The target is a GAD-like domain-containing protein from Gammaproteobacteria.

Target sequence: MNDEYLEFVLSKFGVPTDVLAATSEQVESYRGILTDRLLEYWQQLGFSGFKEGLFWITNPSDFEDVLESFLEGTEFADYDNYHVIARSAYGELFLWGG

Starting minibinder: SNQLIALAKDPEDPAINAYLWEGGKLIRYKIPIGEGNKILSIEEVKDPRMIELAEMARLLFFPPQ

The two are predicted to dock like this:
Amino acid sequence: MNDEYLEFVLSKFGVPTDVLAATSEQVESYRGILTDRLLEYWQQLGFSGFKEGLFWITNPSDFEDVLESFLEGTEFADYDNYHVIARSAYGELFLWGG
Amino acid sequence: SNQLIALAKDPEDPAINAYLWEGGKLIRYKIPIGEGNKILSIEEVKDPRMIELAEMARLLFFPPQ
Repeated sequence: MNDEYLEFVLSKFGVPTDVLAATSEQVESYRGILTDRLLEYWQQLGFSGFKEGLFWITNPSDFEDVLESFLEGTEFADYDNYHVIARSAYGELFLWGG
Repeated sequence: SNQLIALAKDPEDPAINAYLWEGGKLIRYKIPIGEGNKILSIEEVKDPRMIELAEMARLLFFPPQ
């Protein structure tokens, strides 16, 4: 990741308040599934909390069951193509997919 | 042109709130759980906290120009 993009991201996210480092195994398990840009953010920032826990970069594998339960009985039930890449402290799940 | 960016369970009703960018505005679609294609409401999101969170999530995939 070049310093310019990292600086901009941190200007919007603030300094992480809680950091959980992403392992190489976690990053590579999503290679070709998620964007290289997001995987670089995992490597540089981890699955971290921001703004005193208001916003979190998430490991999608931790949210597969929660997402399936969340979407059951809705028009968004094609959950196999969506990944939870972030969440809020208030239960919003931010999705990438399709 | 619409892009699904977030889902949340409604805090009061058995419903899902789906958030999309539409014409440069964040729009909330309230959808009943178990009711298929029904839409209970469509409202522009004016809560600055939710707008900020949606922008933060967007930066994970779409860097600034």

Nothing here is measured in the lab: every structure and every effect of a mutation is a computed prediction.

The first round makes L60->F in the binder's helix, where the leucine packs against target F13 and I57. The mutant is predicted to bind more weakly, so the starting design remains the parent. The ring reaches target V9, Y41, F50, F55 and I57 and gains a backbone hydrogen bond to Y41, but leaves F13. This hydrophobic site may fit a branched aliphatic side chain better than a broad, rigid ring.

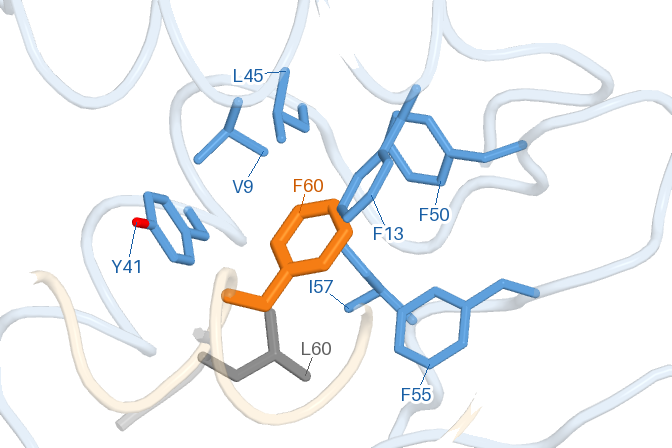
L60->F, with the old side chain gray, the new one orange, and target residues including F13, Y41 and I57 blue. Only one of the repeated predictions is pictured each time, with dashes for its possible hydrogen bonds; the description keeps to bonds found in a majority of the models.

Round two is L7->S, in the binder's first strand. L7 packs against target F70, L71 and L95 and pairs with L93 through a backbone hydrogen bond. Predicted affinity decreases sharply, and the model cannot place the binder reliably. A small, polar serine presumably leaves that hydrophobic patch uncovered.

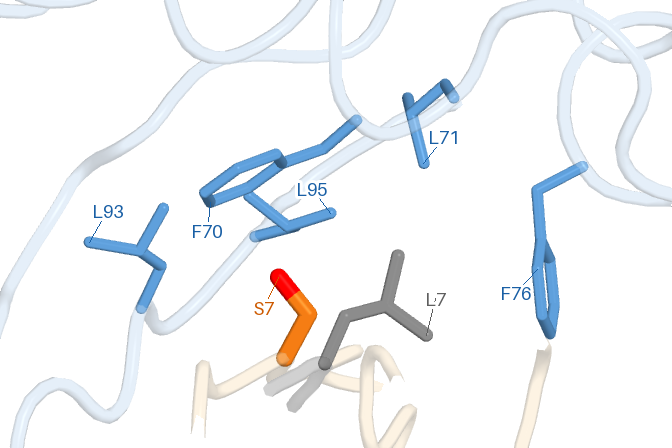
L7->S beside target F70, L71, L93 and L95.

Next comes I5->W/P64->M. In the first strand, I5 only grazes target L93, F94 and L95, while P64, in the tail, rests on target F8. The predicted effect is neutral, and neither mutation is kept. W5 makes a backbone hydrogen bond with L95, which needs no particular side chain, and M64 retains the F8 contact.

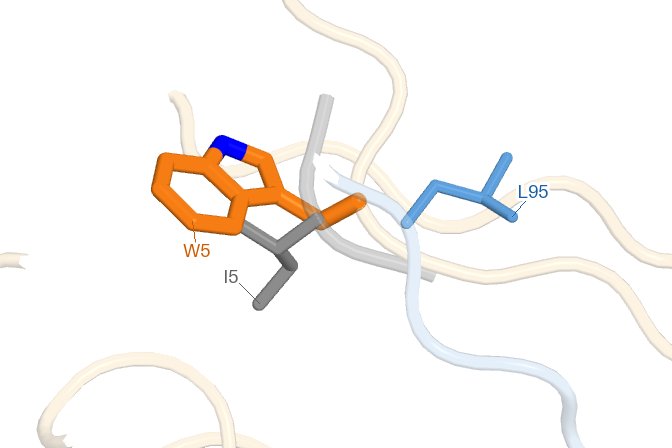
I5->W next to target L95.

Round four, L7->N, again replaces the leucine lying against target F70, L71 and L95. It comes out far behind in the prediction, with no dependable binding mode. Asparagine is close to leucine in size, which suggests that the site needs nonpolar character as well as volume.

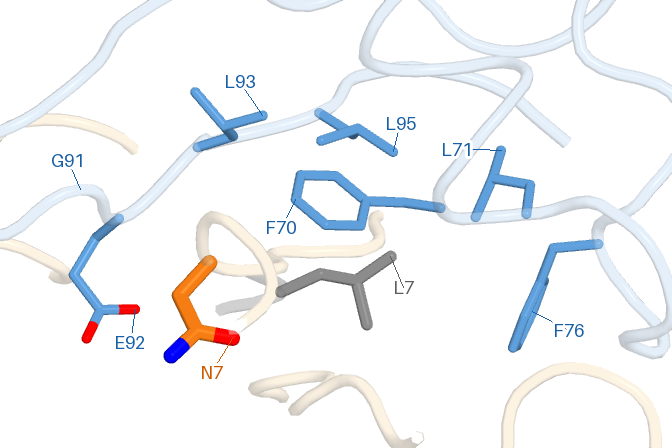
L7->N with target F70, L71, L93 and L95.

L7->V/K9->F changes that same leucine together with the nearby lysine, which leans on target F70. The pair is predicted to bind much more weakly. V7 keeps the L93 hydrogen bond and the L95 packing but loses F70 and L71, while F9 still touches F70. Valine may be too short, though the two mutations cannot be judged separately.

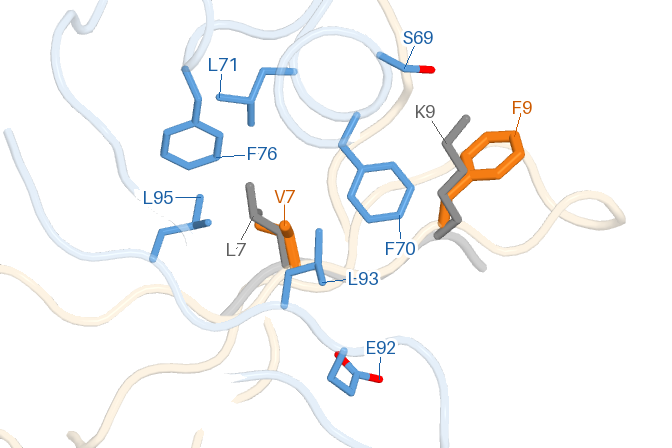
L7->V/K9->F around target F70, L71, L93 and L95.

Round six makes Q3->H near the start of the first strand, where the glutamine has no persistent contact with the target. Predicted affinity increases, and this becomes the parent. H3 has no persistent contact either. The backbone hydrogen bond to target G73 moves from binder G34 to G36, but the contacts offer no clear explanation for the gain.

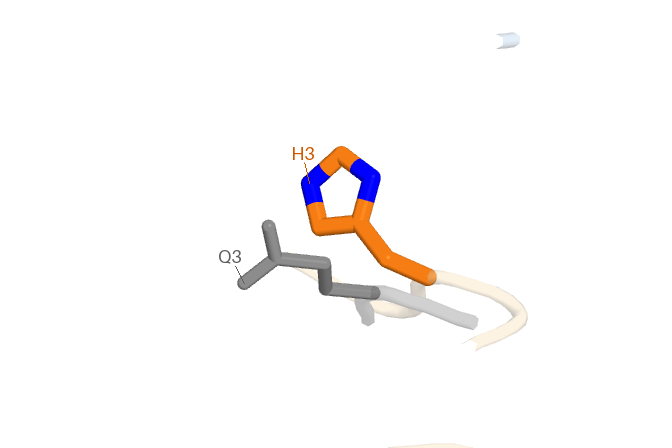
Q3->H, with no target residue close enough to be drawn.

I33->V then shortens a binder loop residue that makes no consistent target contact. The predicted effect is negative, and the mutation is dropped. V33 just brushes target E72 and G73, and the hydrogen bond from binder G36 to G73 disappears, so the loop may sit less favorably.

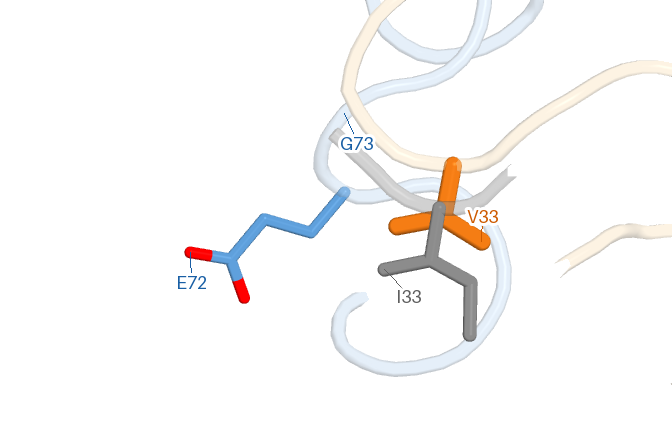
I33->V near target E72 and G73.

Round eight tries L60->F on the H3 parent, where the leucine touches target F13, I57 and I85. This time predicted affinity decreases steeply. The ring reaches the same residues as before and gives up F13 and I85. The binder's N-terminus gains contacts with target W96 and G97, while binder L4 loses F76 and L95, and L7 loses L71. Both backgrounds suggest that phenylalanine fits poorly here.

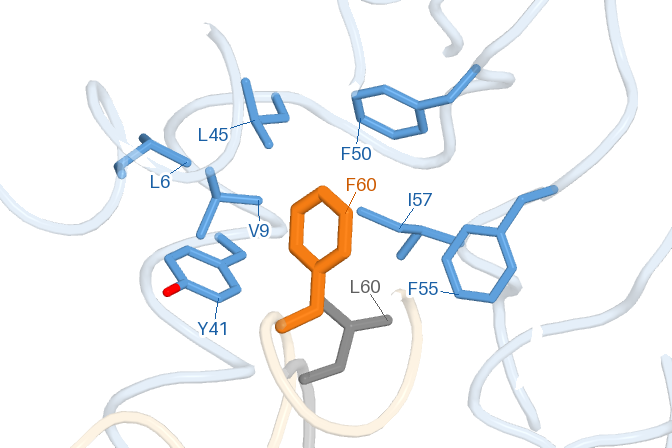
L60->F among target V9, Y41, F50, F55 and I57.

M56->S/F61->Y alters two helix positions. M56 lies against target F13, K51 and F55, and F61 against I85, L95 and W96. The design falls well behind the parent in the prediction. S56 keeps F13 and F55 but loses K51, while Y61 touches L34, T35, L38, I85 and W96. The lost methionine bulk, a hydroxyl in largely nonpolar surroundings, or both could be responsible.

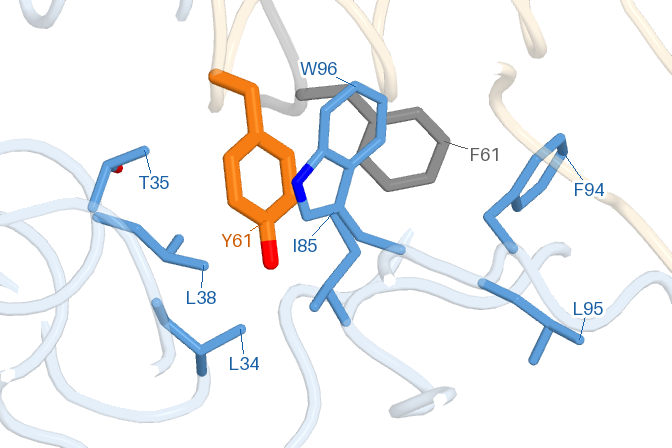
F61->Y with target L34, T35, L38, I85 and W96.

Round ten, L7->A, trims the side chain covering target F70, L71 and L95 to a methyl group. The predicted effect is strongly negative, and the binder's placement becomes uncertain. Alanine is nonpolar, so the site apparently also needs leucine's reach.

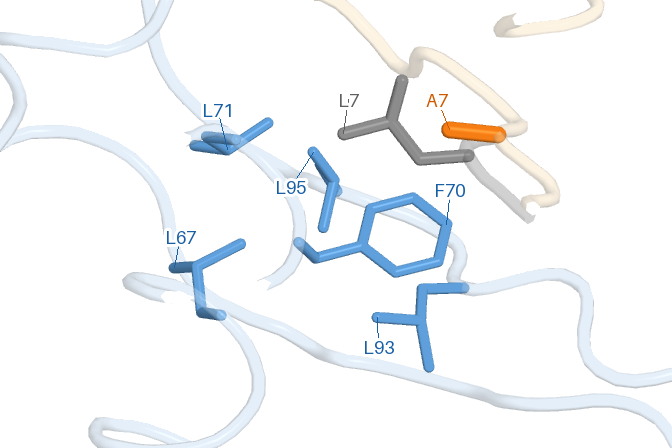
L7->A facing target F70, L71 and L95.

L7->D/E35->I combines another replacement of this leucine with one at a loop glutamate that skims target G73. The design is predicted to bind far more weakly, and no trustworthy complex emerges. A carboxylate against a hydrophobic patch should be costly, in line with the other L7 variants, but the contribution of I35 is unknown.

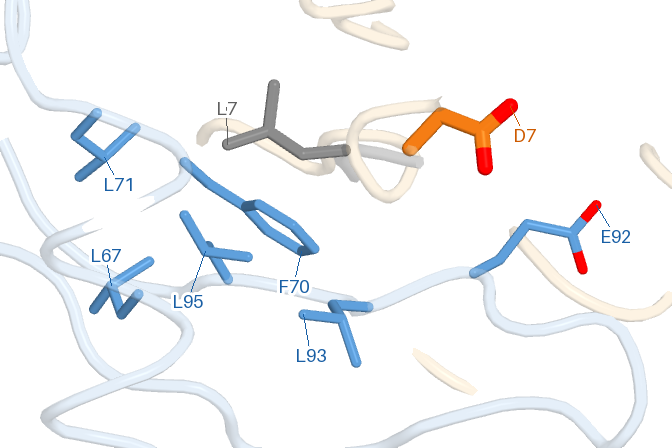
L7->D beside target L67, F70, L71 and L95.

Round twelve is I33->V/A54->M. I33 has no regular partner on the target, and A54, in the helix, only just reaches target F94. The pair is predicted to bind more tightly, and both mutations pass into the new parent. M54 now packs against F94, while V33 merely brushes E72. The first strand's contacts also shift, with binder H3 hydrogen bonding to the backbone of target G97 and L7 losing L71. Since I33->V alone was unfavorable in the same parent, the gain probably comes from methionine, whose long, flexible side chain can cover the aromatic ring.

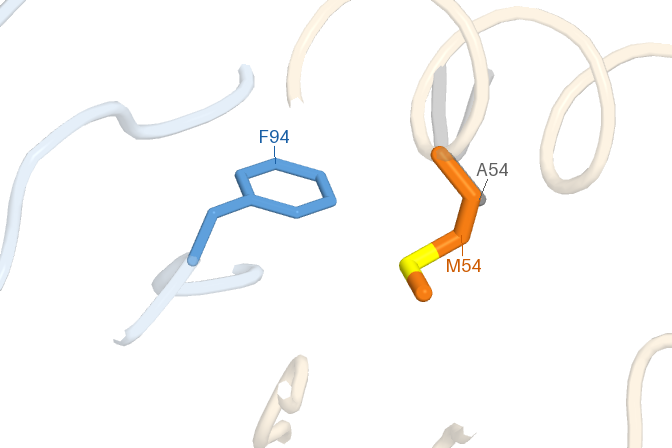
A54->M next to target F94.

L4->Y/L53->Q replaces two binder leucines. L4, in the first strand, packs on target F94 and W96, and L53, in the helix, on L54, F55, S88 and F94. Predicted affinity decreases markedly. Y4 makes only glancing contact with L95. Q53 hydrogen bonds to the backbone of target L54 and keeps F55, but loses the rest of its packing. One polar bond probably cannot repay so much lost hydrophobic contact, though the cost cannot be assigned to either mutation.

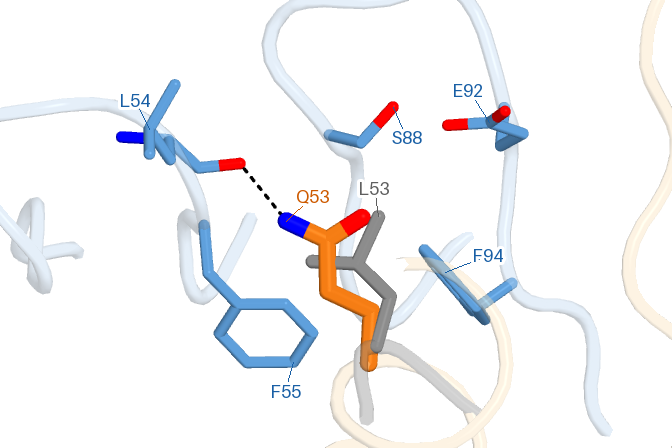
L53->Q with target L54, F55, S88 and F94.

Round fourteen makes N37->D in a binder loop, where the asparagine touches target E75 and hydrogen bonds to its backbone. Predicted affinity is essentially unchanged, and the parent stays. D37 makes no lasting contact, as might be expected of an acid near a glutamate, while binder V33 settles against target G73. The E75 interaction seems dispensable.

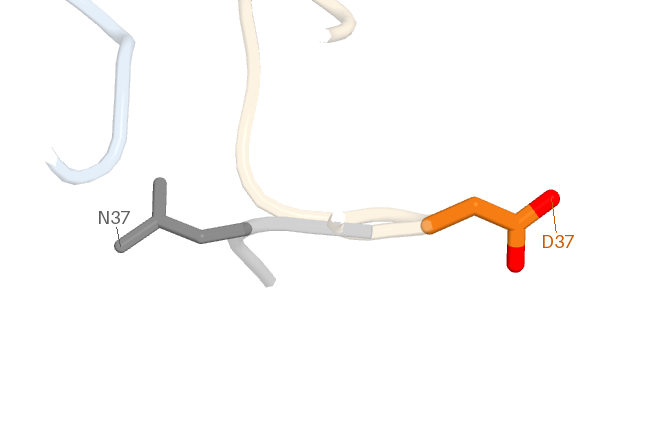
N37->D, with the old binder laid onto the new pose and no target residue near enough to show.

F61->V shrinks a helix residue that contacts target T35, L38, I85 and W96 in the current parent. It comes out ahead in the prediction and is carried forward. V61 keeps only W96, so added contact does not explain the result. Perhaps a smaller side chain lets the helix seat more comfortably.

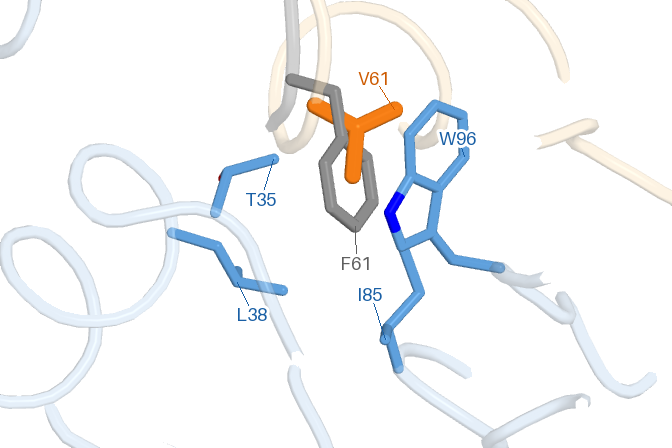
F61->V with target T35, L38, I85 and W96.

Round sixteen, A6->W, enlarges a first-strand residue that rests on target F94. The prediction puts it level with the parent, and it is not kept. W6 retains F94 and both packs against and hydrogen bonds to target E92. However, binder R49 loses its E92 salt bridge and its Y90 contact, and binder M50 loses E92, so gains and losses may cancel.

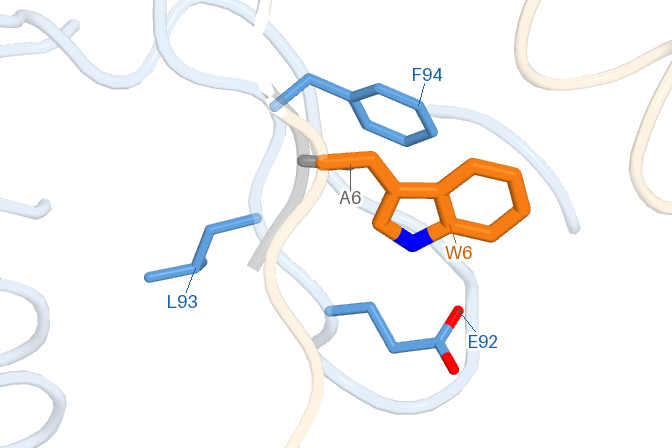
A6->W beside target E92, L93 and F94.

I16->V shortens a second-strand residue that packs against target F70. The predicted effect is negligible, and the parent is retained. V16 only grazes F70 and T74, suggesting that close packing from this position matters little.

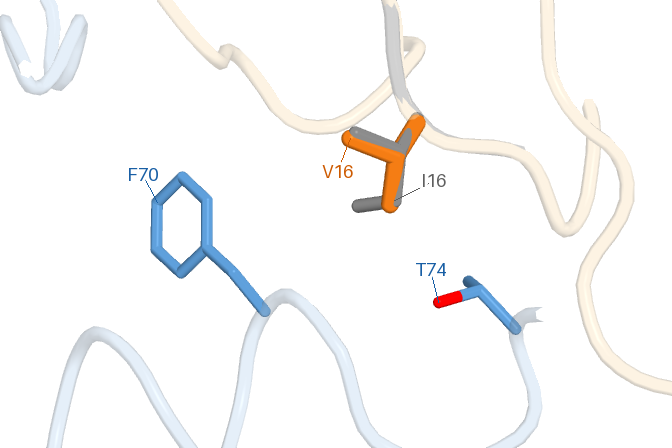
I16->V near target F70 and T74.

The best design overall carries Q3->H/I33->V/A54->M/F61->V. It has a confidently modelled interface and is predicted to bind much more tightly than the starting design.

Final sequence: SNHLIALAKDPEDPAINAYLWEGGKLIRYKIPVGEGNKILSIEEVKDPRMIELMEMARLLVFPPQ

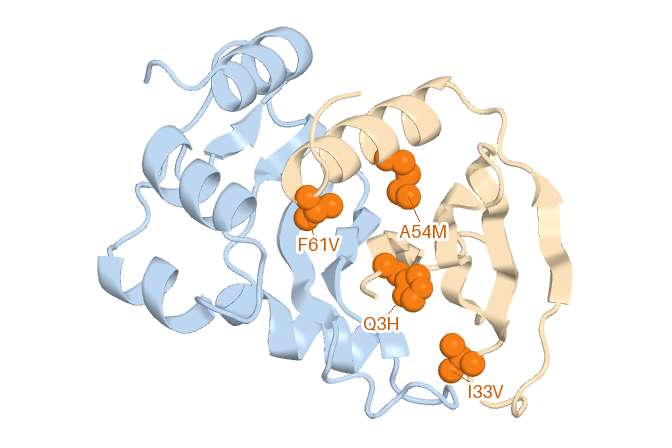
The final complex, with the target pale blue, the binder pale orange and side chains that differ from the start as orange spheres.

The predictions favor a binder that pairs a strand with the target's own and lays a hydrophobic helix face alongside it. Binder H3, I5 and L7 make backbone hydrogen bonds with target G97, L95 and L93. The clearest side-chain preference is leucine at binder position 7, against target F70 and L95, where every design with a smaller, polar or charged replacement has much lower predicted affinity.

On the helix, the predictions favor methionine at 54 over target F94, leucine rather than phenylalanine at 60 by target F13 and I57, and a compact valine at 61 against target W96. Binder L4, L53 and M56 are best left hydrophobic, though the evidence comes only from paired mutations. Histidine is preferred to glutamine at 3, for unclear reasons. Binder R49 and E52 form salt bridges with target E92 and K51, but neither is mutated here. Positions 5, 6, 16, 37 and 64 tolerate the changes tried. What to avoid is stripping or adding polarity to the hydrophobic anchors, or placing aromatic rings at 60 and 61, where smaller aliphatic side chains are predicted to do better.